Client: The target is a type II toxin-antitoxin system death-on-curing family toxin from Bacteroidota, or possibly one domain of it: MFSLEDVILYHDKAIELYGGSRGIRDYGLLDAALHRPWQTFGGEDLYPGCFEKAAAIAESVILNHPFIDGNKRTAFLLCEALLENSNYTINEETDVIYDFLIGYLWEN

The starting nanobody, numbered sequentially, is: QVQLVESGGGLVQPGRSLRLSCAASGYTDGLGRMAWYRQAPGKQRELVASIYMLGSTYYADSVKGRFTISRDNGKNTVYLQMNSLKPEDTAVYYCNVNGNAYWGQGTQVTVSS

Computed backbone of the complex, before any changes:
């Protein structure tokens, strides 16, 4: 699972690797994105697994646009990290899952 | 969308090496996973190797230990170093980004025996 510190770390890496301005544009929107995975409906988690929770954070970073730059790239790095945390070995199945998530986030 | 241009193919003898390059241009702010695929005549396109933004890689069993995928951070370029080439490696090689449906024309690699 990703902490505020983790998400900021991946934002910093996105800027370091691919350029842009470092920084949080709206802390309230970042905080909201980090709390979304623990939301419930009818007493049930909306995002019951660790994988779903991390994907929800990545999606919320794109939608809420909490950073000055690199929101999409930050979300993509979070997806990469999520898959590595869920599977120690990158393989062809990992590629398919990654491409599906990125396609969803890119199109929505 | 993104445009992909592969280069570096050619005709070589078994045991020799080639280095492929792929330049991505156009809308490039969403390049996550970059990959090399190949297609031999009469066969389906198959994954050869993948590389992620943080450098994690995957290789098909048939090329593991012989091929090396790499990417240039800050550039939209992916490379495939192909060593110890075999006739079975003969194919058109394509790069791809994020499993996108858009493909370039590829670069022909022919290993003659």
């Amino acid at each position: 699972m990703f902490s505020l510190e983790d998400v900021i770390l991946y934002h910093d890496k996105a800027i370091e690797l691919y350029g842009g301005s470092r920084g949080i544009r709206d802390y309230g929107l970042l905080d909201a994105a980090l709390h979304r995975p623990w939301q419930t409906f009818g007493g049930e988690d909306l995002y019951p697994g660790c994988f779903e929770k991390a994907a929800a954070i990545a999606e919320s970073v794109i939608l809420n646009h909490p950073f000055i730059d690199g929101n999409k790239r930050t979300a993509f790095l979070l997806c990469e990290a999520l898959l590595e945390n869920s599977n120690y070995t990158i393989n062809e199945e990992t590629d398919v899952i990654y491409d599906f998530l990125i396609g969803y986030l890119w199109e929505n | 969308q993104v445009q992909l241009v592969e280069s570096g193919g050619g005709l070589v003898q078994p045991g020799r090496s080639l280095r492929l390059s792929c330049a991505a241009s156009g809308y490039t702010d969403g390049l996550g996973r970059m990959a090399w695929y190949r297609q031999a005549p009469g066969k389906q396109r198959e994954l050869v190797a993948s590389i992620y933004m943080l450098g994690s890689t995957y290789y098909a069993d048939s090329v593991k230990g012989r091929f090396t995928i790499s990417r240039d951070n800050g550039k939209n370029t992916v490379y495939l170093q192909m060593n110890s080439l075999k006739p079975e490696d003969t194919a058109v090689y394509y790069c791809n980004v994020n499993g996108n449906a858009y493909w370039g024309q590829g670069t022909q690699v022919t290993v003659s025996s």

Consultant: All structures and binding effects here are predicted, and none is measured.

Client: What does D29M/Y58K do?

Consultant: It is expected to be a weaker binder than the start, which remains the template. D29 in CDR1 only grazes the target, while Y58 in CDR2 lies against target I90, N91 and E92. Losing that ring may matter, but the mutant has no reliable pose to show it.

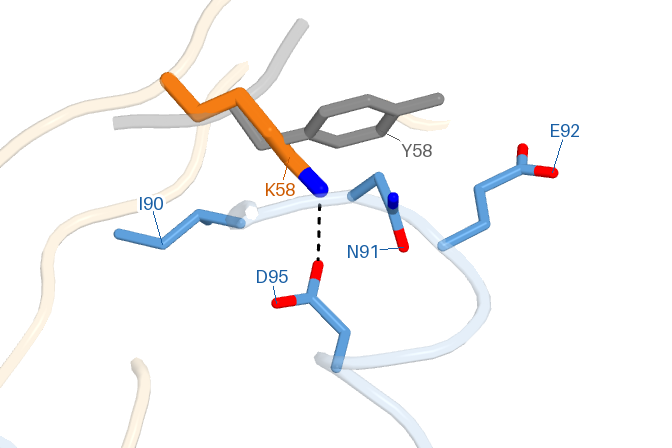
Y58K near target I90, N91 and E92, with the old side chain gray, the new one orange and target residues blue. These views use one predicted model apiece and draw its polar contacts as dashes; only those that persist from model to model count as bonds in the text.

Client: And G32P/V97F?

Consultant: This design is superior by the score and becomes the template. G32 in CDR1 barely reaches the target, and V97 in CDR3 makes no lasting contact. Now P32 rests on target F76, I102 and W106, and F97 joins it on the latter two. Together they probably cover a hydrophobic patch better.

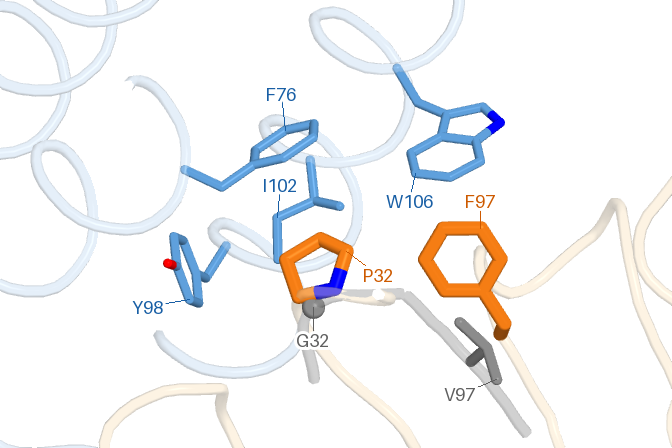
G32P/V97F with target F76, Y98, I102 and W106.

Client: What about Y52W in CDR2?

Consultant: We expect a stronger binder, so W52 is carried forward. Like tyrosine, it packs against target E80, I90 and Y98 and hydrogen-bonds to D95, but it also reaches L83. The larger ring seems to fill the site while still supplying a hydrogen-bond donor.

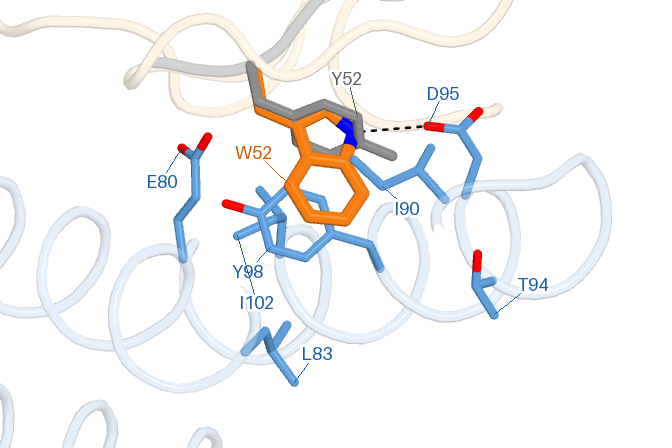
Y52W among target E80, L83, I90, D95 and Y98.

Client: Suppose we take W52Y/G99S.

Consultant: That is inferior by the score, and the template stays. In CDR3, S99 keeps glycine's backbone hydrogen bond to target D99 and adds one from its side chain. However, Y52 gives up target L83, and the earlier comparison suggests this reversion is the cost.

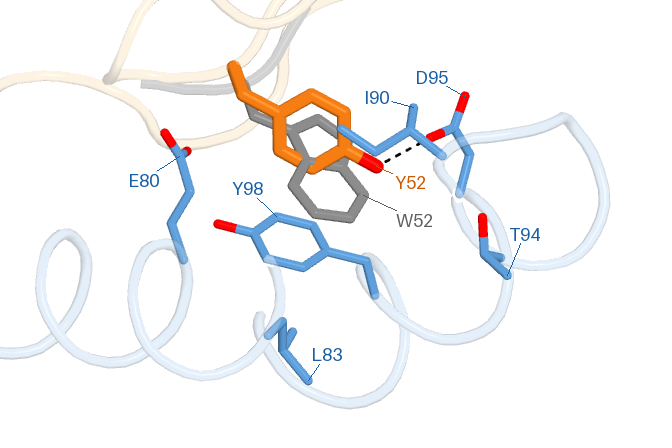
W52Y with target E80, L83, I90, D95 and Y98.

Client: How does W52N/S56K fare?

Consultant: It is expected to be a much weaker binder and is dropped. N52 retains only target E80 from tryptophan's contacts. Also in CDR2, S56 hydrogen-bonds to target E80 and E84, whereas K56 merely leans on E84, without a salt bridge. Both losses could contribute.

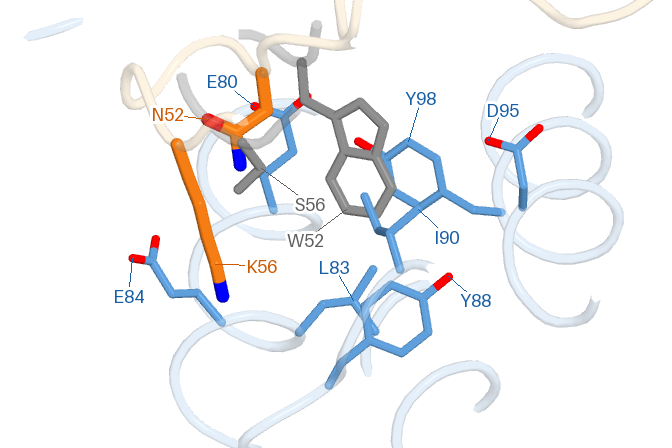
W52N/S56K near target E80, L83, E84, I90 and D95.

Client: What happens with L54Y/Y102V?

Consultant: The score rates it inferior, so neither mutation is kept. L54 in CDR2 sits against target K13, L77, E80 and A81, and tyrosine loses A81. In CDR3, valine gives up Y102's faint touch on target W106 and E107. These small changes don't clearly explain the result.

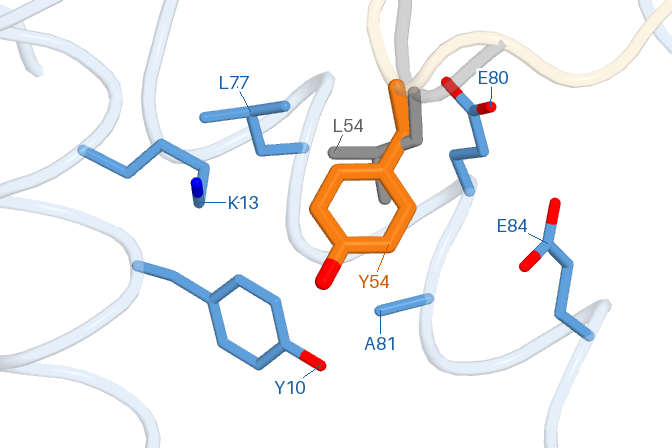
L54Y beside target K13, L77, E80 and A81.

Client: And L31M/R33F, both in CDR1?

Consultant: This one is far inferior by the score and is set aside. M31 loses leucine's contact with target W106. F33 still packs in arginine's place but cannot form its salt bridges to target D95 and D99. Leaving those acids without a positive partner is a plausible cost.

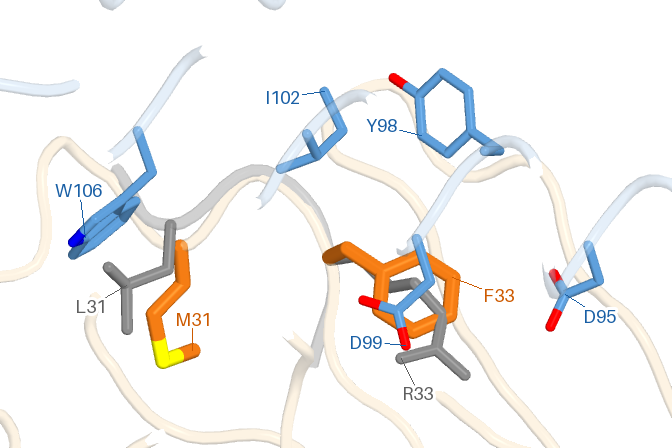
L31M/R33F with target D95, Y98, D99 and W106.

Client: What comes of P32G/N98L?

Consultant: A much weaker binder is expected, leaving the template unchanged. Glycine removes the proline ring from target F76, I102 and W106, while N98 in CDR3 has only marginal contacts to lose. That points toward proline, though the mutant's pose is too uncertain to tell.

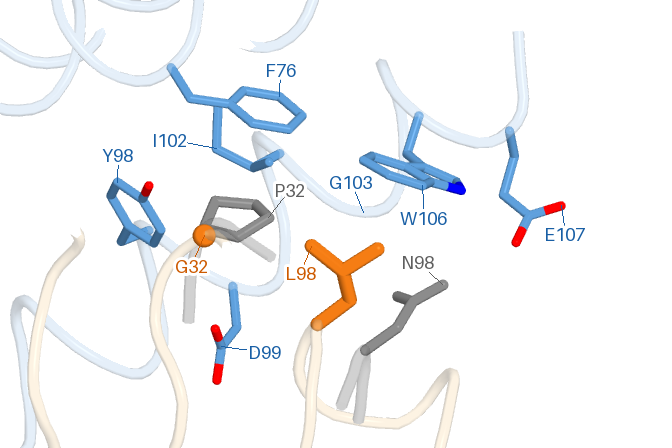
P32G/N98L near target F76, D99, I102 and W106.

Client: How about Y27N alone?

Consultant: It is about level by the score and isn't adopted. Y27 in CDR1 packs against target W106, which asparagine hardly reaches. The binder's D29 shifts from target R73 onto W106, perhaps compensating.

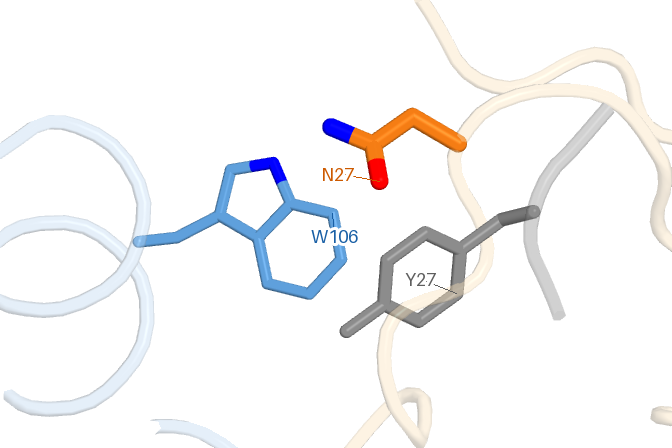
Y27N next to target W106.

Client: And P32G/W52Y?

Consultant: It is expected to be a much weaker binder, so the template holds. G32 leaves the hydrophobic patch and only brushes target Y98, while Y52 again misses target L83. The tyrosine-to-tryptophan difference alone is more moderate, which suggests that proline matters too.

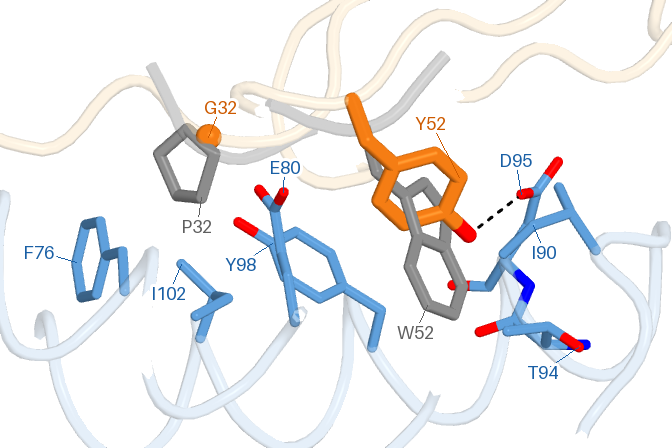
P32G/W52Y with target F76, I90, D95, Y98 and I102.

Client: What does F97L change?

Consultant: The score is much the same, and F97 stays. Leucine keeps the contact with target W106 but loses I102. A somewhat smaller hydrophobic side chain apparently serves here.

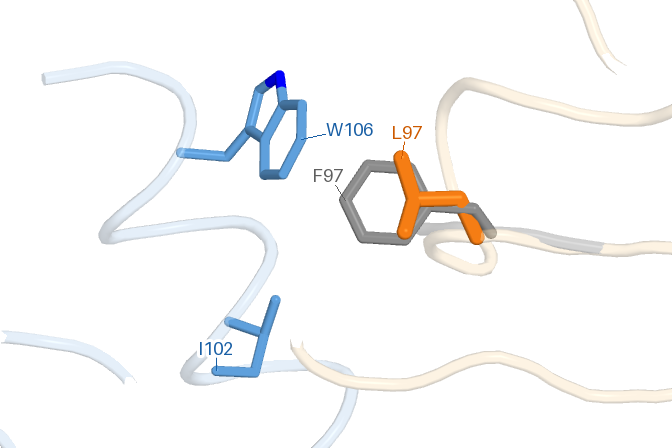
F97L beside target I102 and W106.

Client: And T57S?

Consultant: It is expected to be a comparable binder and isn't carried forward. Either residue at this CDR2 position just skims target I90, so the methyl group probably contributes little.

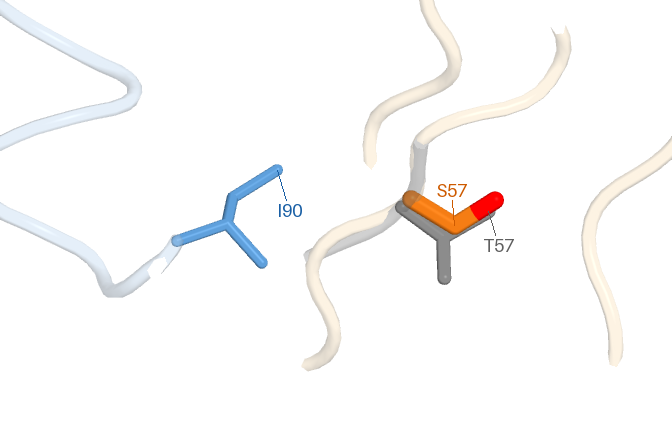
T57S near target I90.

Client: What about Y27V/S56T?

Consultant: This design is superior by the score and becomes the template. V27 still rests on target W106. T56 keeps serine's hydrogen bonds to target E80 and E84, adds a backbone bond to E80, and packs against I90, plausibly through its extra methyl. The binder's T28 also gains a backbone bond to target R73. Neither mutation appears alone, so the credit can't be divided.

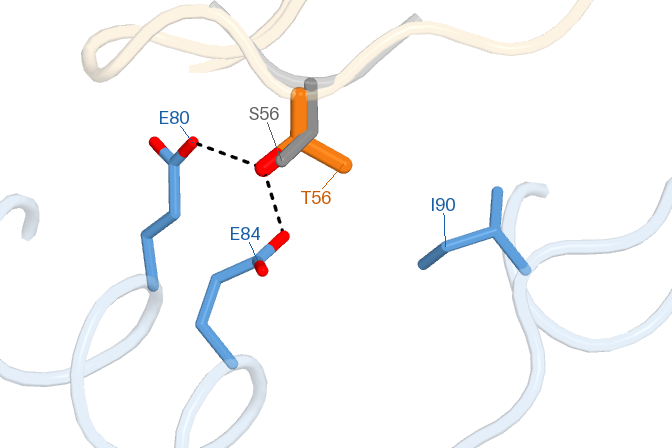
S56T with target E80, E84 and I90.

Client: How does W52F/L54R do?

Consultant: We expect a much weaker binder and discard it. Phenylalanine lacks the donor that W52 offers target D95, and arginine would put a charge where L54 meets target L77 and A81, close to K13. Either could hurt, but no dependable pose emerges to check.

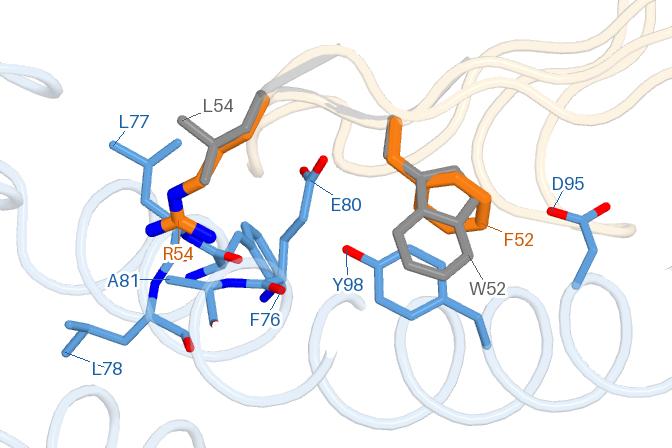
W52F/L54R laid onto the template's pose, near target L77, E80, A81, D95 and Y98.

Client: And R33K/S50D?

Consultant: It comes out inferior by the score, so R33 and S50 remain. Lysine preserves both salt bridges to target D95 and D99. In CDR2, though, S50's hydrogen bond to D95 gives way to a neighbouring negative charge, and the binder's W52 loses its bond to D95 as well. Repulsion is the likelier explanation.

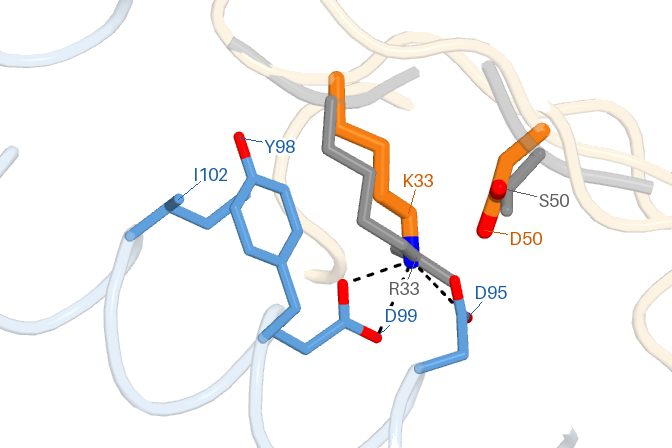
R33K/S50D with target D95, Y98, D99 and I102.

Client: What about D29E/P32V?

Consultant: It is expected to be a much weaker binder and is not kept. In this template D29 packs against target K72, R73 and W106 and forms a salt bridge with R73; the longer glutamate retains only W106. V32 keeps proline's partners and adds target Y98, yet the binder's V27, L31 and F97 all lose W106. Proline's rigidity may help shape the loop, although glutamate could be responsible too.

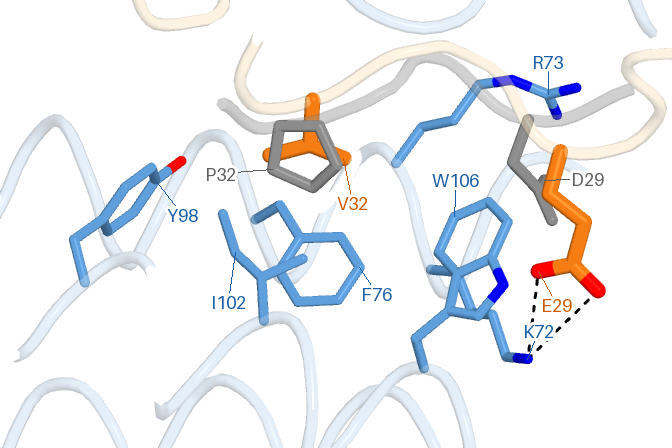
D29E/P32V near target K72, R73, F76, I102 and W106.

Client: Which design is best overall?

Consultant: The one carrying Y27V/G32P/Y52W/S56T/V97F. It is far superior to the start by the score, with a confidently predicted interface: QVQLVESGGGLVQPGRSLRLSCAASGVTDGLPRMAWYRQAPGKQRELVASIWMLGTTYYADSVKGRFTISRDNGKNTVYLQMNSLKPEDTAVYYCNFNGNAYWGQGTQVTVSS

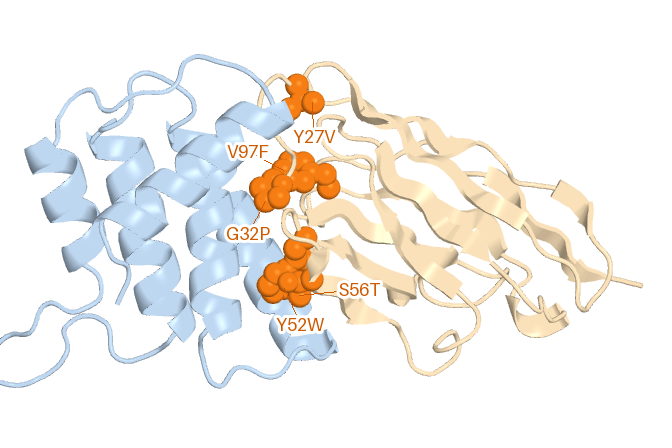
The final complex, with the target pale blue, the binder pale orange and side chains that differ from the start as orange spheres.

Client: So what does this target want from a binder?

Consultant: The predictions favor hydrophobic cover over target F76, I102 and W106, with proline at binder position 32, phenylalanine or leucine at 97, and L31 alongside. At 52 they favor tryptophan, which reaches target L83 and I90 while donating a hydrogen bond to D95.

The target's acids suit donors and positive charge: arginine, or possibly lysine, at binder 33 for D95 and D99, serine at 50 for D95, and threonine at 56 for E80 and E84. The binder's M53 and L54 lie on target L77 and offer backbone bonds to E80, while its D29 pairs with target R73. Binder positions 27 and 57 look tolerant.

The predictions argue against a smaller residue at 52. From paired mutations, they also caution against replacing P32, removing the positive charge at 33, or placing an acid beside target D95.